# Side-chain changes in a minibinder against a UPF0033 protein

The target is a UPF0033 domain-containing protein from Acetoanaerobium.

Target sequence: MIEIDCLGDMCPIPMLRLKAALSKMSSGQSLKLISDHSCVVQNVTDYLKKTKNTIVVDEVMNGIWEIYVTKA

Starting binder sequence: GNGDDEFLEEIESERLRRLFLEAFREMAEEGMSEEDIALFKKAMKSDKYRRALKTFEELFRELSDELDEEFGKNLVKMFIKSVLEEAKKELAQ

This is the structural model for those sequences.
């Protein structure tokens, strides 16, 4: 599983890093993105709603999100 | 440029620089104040936000062929809003 550490990154940087990683992935591969900026959840979710990729969001601590994406 | 354009001069991509100008114009029409524009320009003088801009440009350049004009402009608007929101929080502390 690919991990993307976006702690400290402001939007839209995490979504762009996600997009770059997705372009290099094969169908069925998964990634985990970690962020401490709440805007990233909406930013990534809005981006992925246009695609067949799946998303699972987990607020693992107050103010820390793990976002799991599986390429369709 | 006019001194207030220092961050624009650091942007190497002519396409991204143009999208910044277009985004500011549209955001001003949508209600962004001259005070917000001034705050963004002031914030961009700090190392924190200059590094963020550099990272944003590197990613924008990497993805350039996949970014149409409207999507690219929306990314720039998100960056501007994010810088403003963070800068305002720093002032409130």
């Amino acid at each position: 599983m690919i991990e993307i550490d976006c702690l400290g990154d402001m939007c839209p940087i995490p979504m762009l890093r996600l997009k770059a990683a997705l372009s290099k992935m094969s169908s069925g591969q998964s990634l985990k993105l970690i962020s401490d900026h709440s805007c990233v959840v909406q930013n990534v979710t809005d981006y992925l709603k246009k695609t067949k990729n799946t998303i699972v969001v987990d607020e693992v601590m107050n103010g820390i999100w793990e976002i799991y994406v599986t390429k369709a | 440029g006019n001194g207030d354009d220092e961050f624009l001069e650091e942007i190497e991509s002519e396409r991204l620089r143009r999208l910044f100008l277009e985004a500011f114009r549209e955001m001003a029409e949508e209600g962004m104040s001259e005070e917000d524009i001034a705050l963004f320009k002031k914030a961009m003088k700090s190392d924190k936000y200059r590094r963020a801009l550099k990272t944003f440009e590197e990613l924008f350049r990497e993805l350039s062929d996949e970014l149409d004009e409207e999507f690219g402009k929306n990314l720039v608007k998100m960056f501007i809003k994010s810088v403003l929101e963070e800068a305002k929080k720093e002032l409130a502390q």

All structures and binding outcomes here are computed predictions, not laboratory measurements.

(1) The first variant changes binder leucine 63 to glutamate. In the parent, meaning the best design so far, this helix 4 leucine touches target Leu16, Lys19 and Ala20. The change seems to leave predicted affinity intact, and the parent is kept. Glu63 contacts only Lys19, forming a salt bridge that may offset the lost packing.

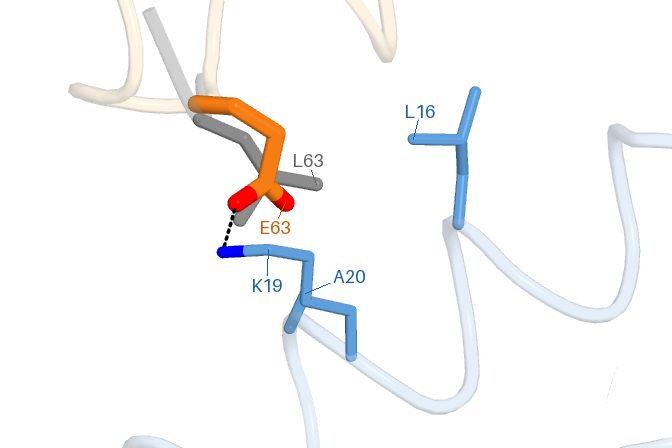
Leucine 63 to glutamate, with the old side chain gray, the new one orange and target Leu16, Lys19 and Ala20 blue. Only one of the repeated predictions is pictured each time, with dashes for its possible hydrogen bonds; the text follows the consensus of the predictions, so the two can differ.

(2) Leucine 59 to glutamate is paired with leucine 63 to phenylalanine. Leu59, one turn before Leu63, rests against target Leu16 and Arg17. With both in place, the binder is predicted to fall far short of the parent. Phe63 keeps the leucine's partners, while Glu59 meets target Ile13 and Leu16, and two salt bridges elsewhere disappear. A charge against these nonpolar residues is plausibly costly, though either change could be responsible.

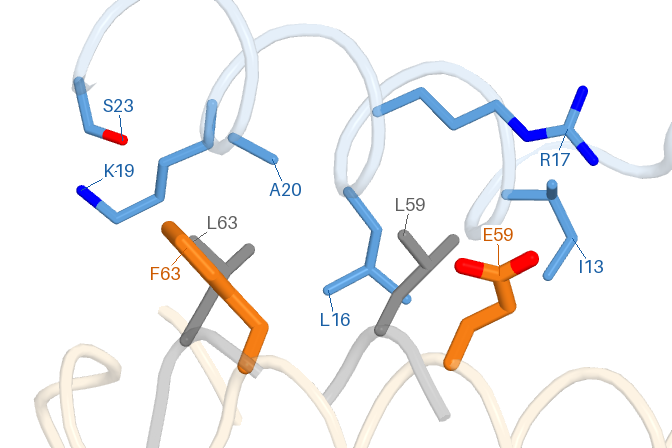
Leucine 59 to glutamate and leucine 63 to phenylalanine, near target Ile13, Leu16, Arg17 and Lys19.

(3) Glutamate 66 to proline replaces a helix 4 residue salt-bridged to target Lys19. Predicted binding shows no clear shift, and the parent stays. Pro66 has no lasting target contact, suggesting that the bridge is dispensable.

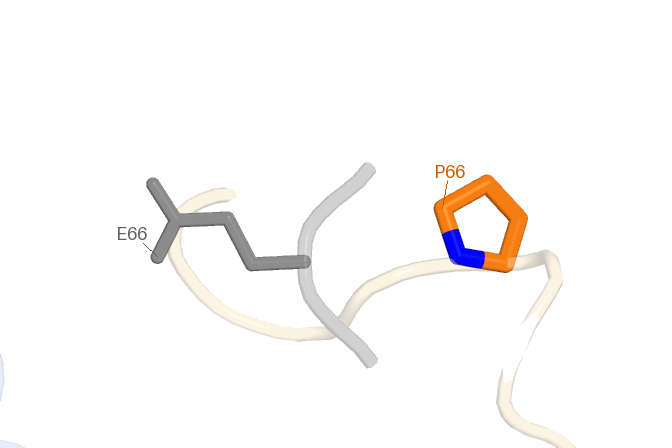
Glutamate 66 to proline, with the old binder overlaid on the new pose and no target residue nearby.

(4) Alanine 52 to glutamine lengthens a helix 4 side chain touching target Met10. Against the parent, predicted binding is better, and this variant becomes the parent. Gln52 hydrogen-bonds to target Asp9 and the Met10 backbone while lying against Met10 and Ile13. Its amide probably satisfies polar groups on this target loop that alanine cannot engage.

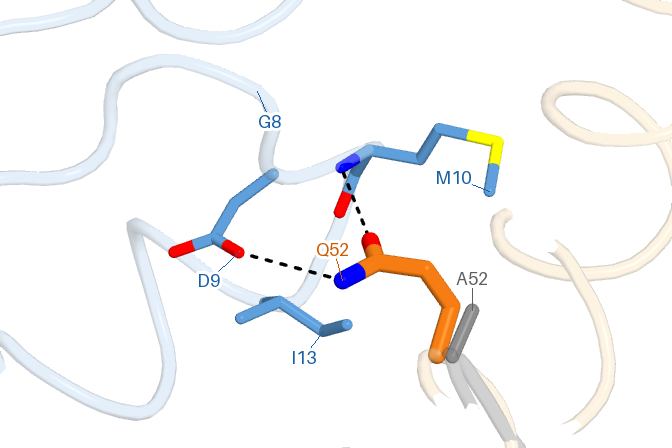
Alanine 52 to glutamine, near target Gly8, Asp9, Met10 and Ile13.

(5) Glutamine 52 to methionine and leucine 59 to valine alter, respectively, the contacts with that loop and with target Leu16 and Arg17. Affinity is estimated to be far lower than the parent's. No reliable bound arrangement emerges, so contacts cannot explain the loss.

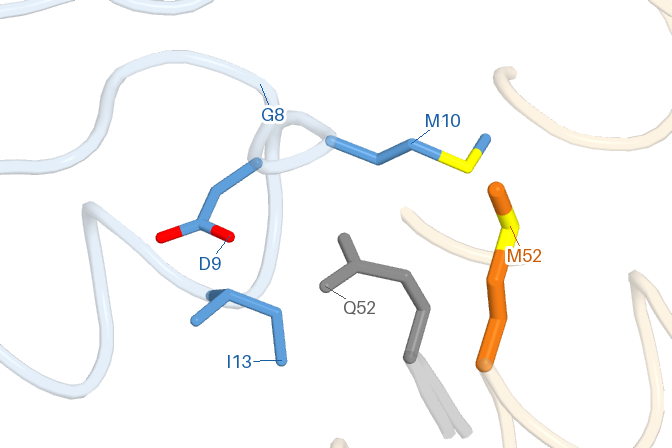
Glutamine 52 to methionine, near target Gly8, Asp9, Met10 and Ile13.

(6) Glutamate 26 to aspartate shortens a helix 2 residue with no stable target contact. The change seems to preserve predicted affinity, and the parent stands. Asp26 keeps the charge and likewise stays out of the interface.

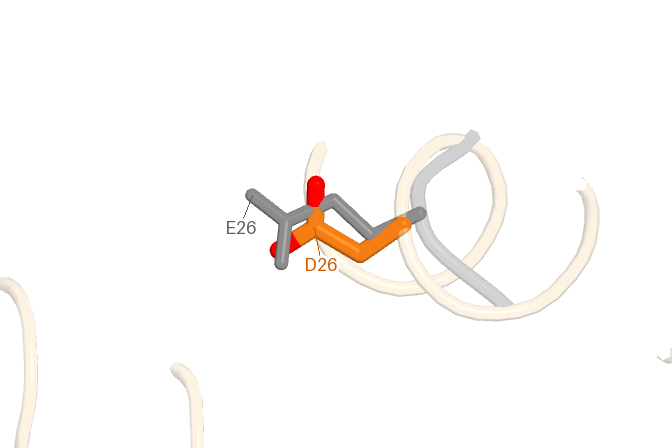
Glutamate 26 to aspartate, with no target residue nearby.

(7) Glutamate 26 to aspartate now accompanies leucine 75 to alanine. Leu75, in helix 5, touches target Pro12 and Leu16. With both in place, the binder is predicted to outbind the parent, and both are carried forward. Ala75 only grazes Pro12, but binder Phe71, Met78 and Ser82 gain contacts with target Lys19, Asn43 and Met10, respectively. Since Asp26 alone is neutral, the alanine probably supplies the gain, perhaps by letting helix 5 settle closer.

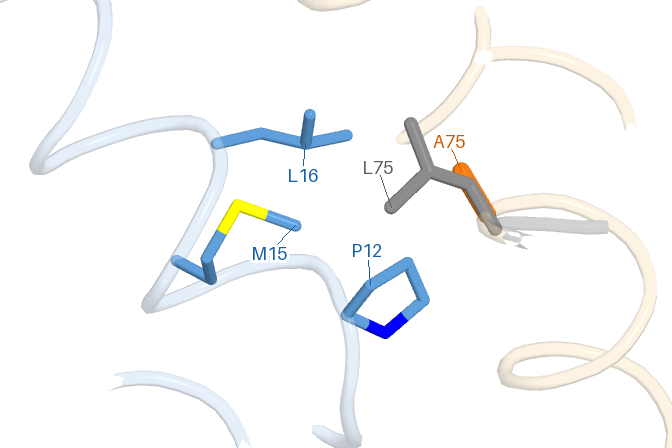
Leucine 75 to alanine, near target Pro12, Met15 and Leu16.

(8) Leucine 59 to glutamate is combined with leucine 63 to tyrosine. Together these leucines cover target Ile13, Leu16, Arg17, Lys19 and Ala20. Predicted binding moves sharply downward. Glu59 forms a salt bridge with Arg17 and Tyr63 a hydrogen bond with Lys19, but they give up Ile13 and Leu16, respectively. The polar links apparently cannot repay the lost nonpolar packing.

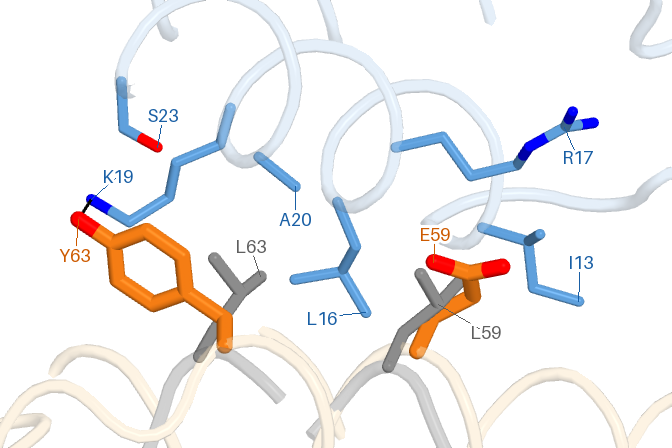
Leucine 59 to glutamate and leucine 63 to tyrosine, near target Ile13, Leu16, Arg17 and Lys19.

(9) Glutamate 62 to lysine comes with phenylalanine 79 to leucine. Glu62 pairs with target Lys24, and Phe79 touches target Pro12. Predicted binding is about equivalent to that of the parent, which is retained. Lys62 puts a like charge near Lys24, while Leu79 touches target Met10 as well as Pro12. Either the salt bridge matters little or the changes offset each other.

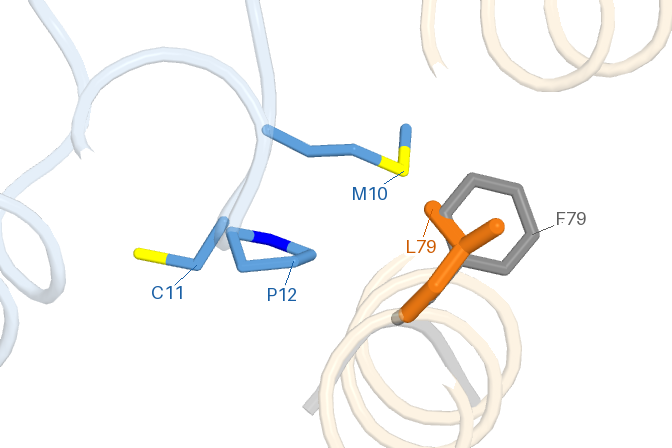
Phenylalanine 79 to leucine, near target Met10, Cys11 and Pro12.

(10) Glutamine 52 to glutamate is paired with leucine 67 to phenylalanine. Gln52 bonds to target Asp9 and Met10, while Leu67, in a binder loop, touches target Lys19. Estimated affinity is lower than the parent's. Phe67 keeps its contact, but Glu52 loses both hydrogen bonds. A carboxylate cannot donate such bonds and may repel Asp9, although its effect is not isolated.

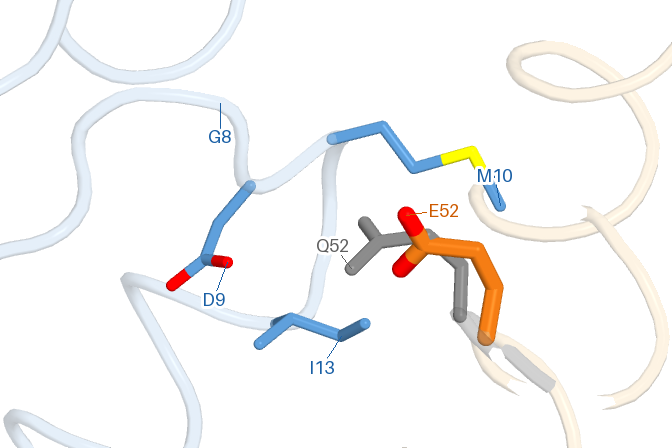
Glutamine 52 to glutamate, near target Gly8, Asp9, Met10 and Ile13.

(11) Tyrosine 49 to leucine replaces a helix 4 ring lying against target Met10. Predicted affinity seems unaffected, and the parent is kept. Leu49 makes the same contact, so nonpolar surface may be all that is needed.

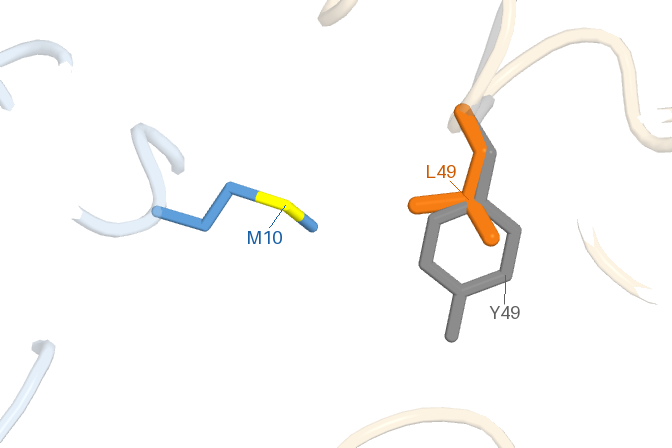
Tyrosine 49 to leucine, near target Met10.

(12) Glutamine 52 to methionine and glutamate 62 to proline replace the partners of target Asp9 and Lys24. With both in place, the binder is expected to underperform the parent by a wide margin. Met52 touches target Met10 without hydrogen bonding, and Pro62 has no steady partner. Both the missing amide and a proline within helix 4 could contribute.

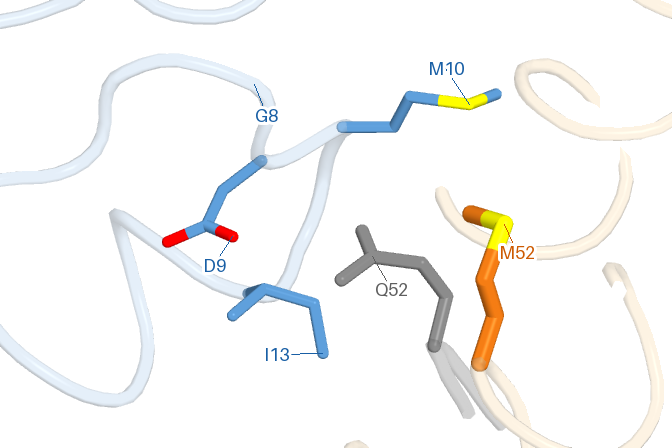
Glutamine 52 to methionine, near target Gly8, Asp9, Met10 and Ile13.

(13) Valine 83 to proline alters a helix 5 residue touching target Met10. Predicted binding moves downward from the parent's. Pro83 still touches Met10, so contacts do not explain the decline. Proline lacks a backbone amide hydrogen and may disturb the helix.

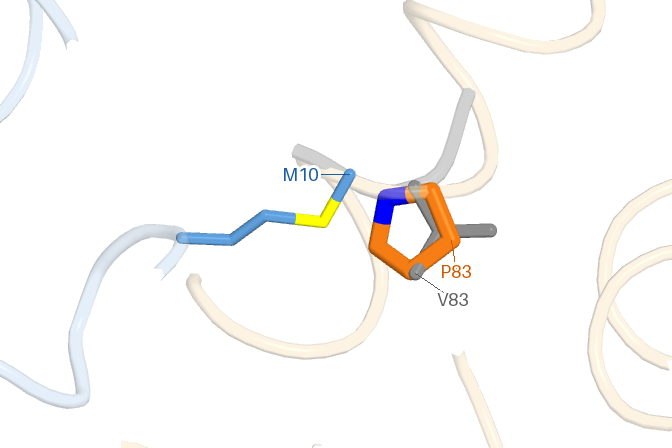
Valine 83 to proline, near target Met10.

(14) Leucine 59 to alanine accompanies phenylalanine 71 to valine. Leu59 covers target Ile13, Leu16 and Arg17, and Phe71, in helix 5, meets target Met15, Leu16, Lys19 and Tyr47. Against the parent, modelled binding is far worse. Ala59 reaches only Leu16, and Val71 makes no lasting contact. Both are probably too short to cover these surfaces.

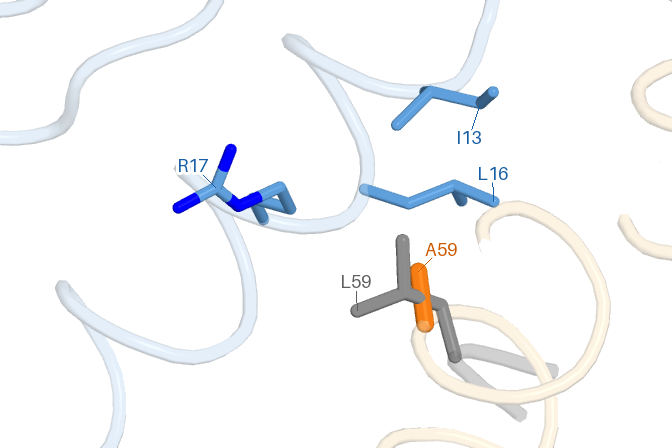
Leucine 59 to alanine, near target Ile13, Leu16 and Arg17.

(15) Binder glutamate 9 to phenylalanine alters a helix 1 position with no steady target contact. Affinity is estimated to be close to the parent's, and the change is not kept. Phe9 also finds no partner, probably because it lies outside the interface.

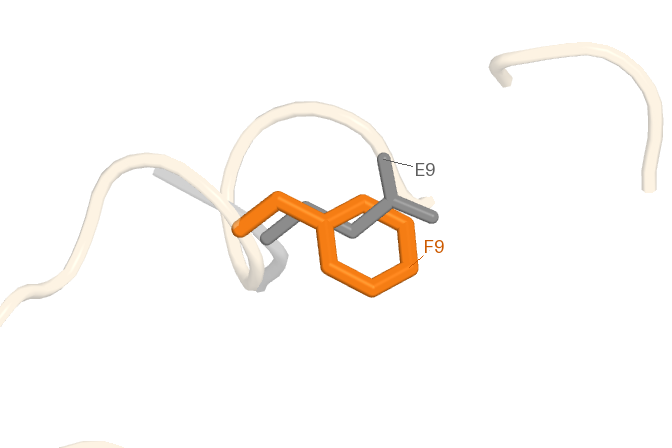
Glutamate 9 to phenylalanine, with no target residue nearby.

(16) Leucine 67 to isoleucine and phenylalanine 71 to lysine replace two residues that share target Lys19 as a partner. The pair seems to diminish predicted affinity. Neither new side chain holds a target contact. Lysine plausibly suits nonpolar target Met15 and Leu16 poorly and may be repelled by Lys19, though the isoleucine could also contribute.

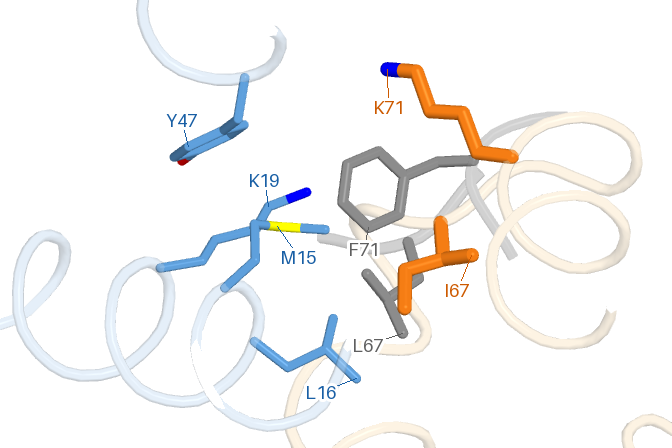
Leucine 67 to isoleucine and phenylalanine 71 to lysine, near target Met15, Leu16, Lys19 and Tyr47.

(17) Leucine 59 to methionine and phenylalanine 71 to tyrosine replace two residues lying against target Leu16 and its neighbours. With both in place, the binder is predicted to trail the parent by far. Met59 misses target Ile13, and Tyr71 retains only target Met15. Even similar side chains may fit poorly here, although the two effects cannot be separated.

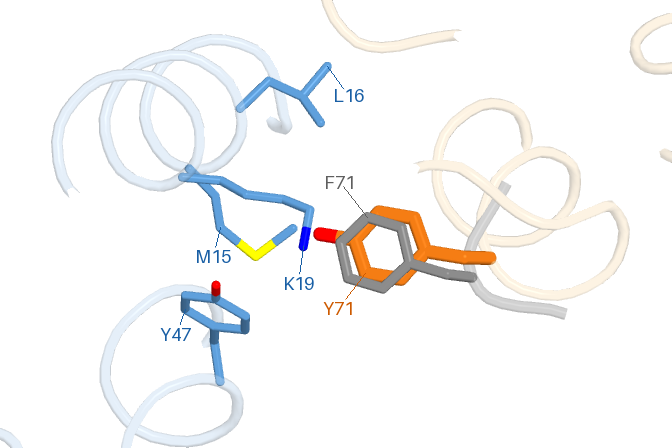
Phenylalanine 71 to tyrosine, near target Met15, Leu16, Lys19 and Tyr47.

The best design is variant 7, carrying glutamate 26 to aspartate, alanine 52 to glutamine and leucine 75 to alanine. It is predicted to bind far better than the starting design, with a confidently modelled interface.

Final binder sequence: GNGDDEFLEEIESERLRRLFLEAFRDMAEEGMSEEDIALFKKAMKSDKYRRQLKTFEELFRELSDELDEEFGKNAVKMFIKSVLEEAKKELAQ

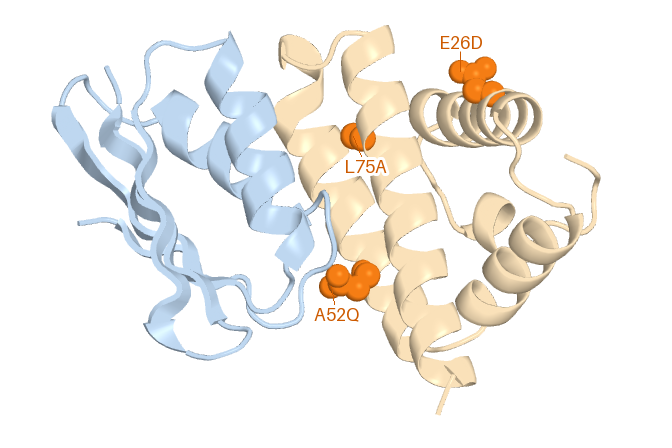
The final complex, with the target pale blue, the binder pale orange and the changed side chains as orange spheres.

The predictions favor a binder whose helices 4 and 5 cover target Met10, Pro12, Ile13, Met15 and Leu16 with closely fitting nonpolar side chains. On the binder, they favor glutamine at 52 to hydrogen-bond with the target loop, leucine at 59 and phenylalanine at 71 against the target helix, and a small residue, alanine, at 75. Every variant replacing Gln52, Leu59 or Phe71 loses predicted affinity, although each carries two changes.

Binder position 49 accepts leucine, positions 9 and 26 seem unimportant, and the salt bridges to target Lys19 and Lys24 appear dispensable. The predictions argue against removing the amide at 52, and against charging, shortening or reshaping the side chains at 59 and 71. Proline is tolerated at 66, at the end of helix 4, but is disfavored at 83 and possibly at 62.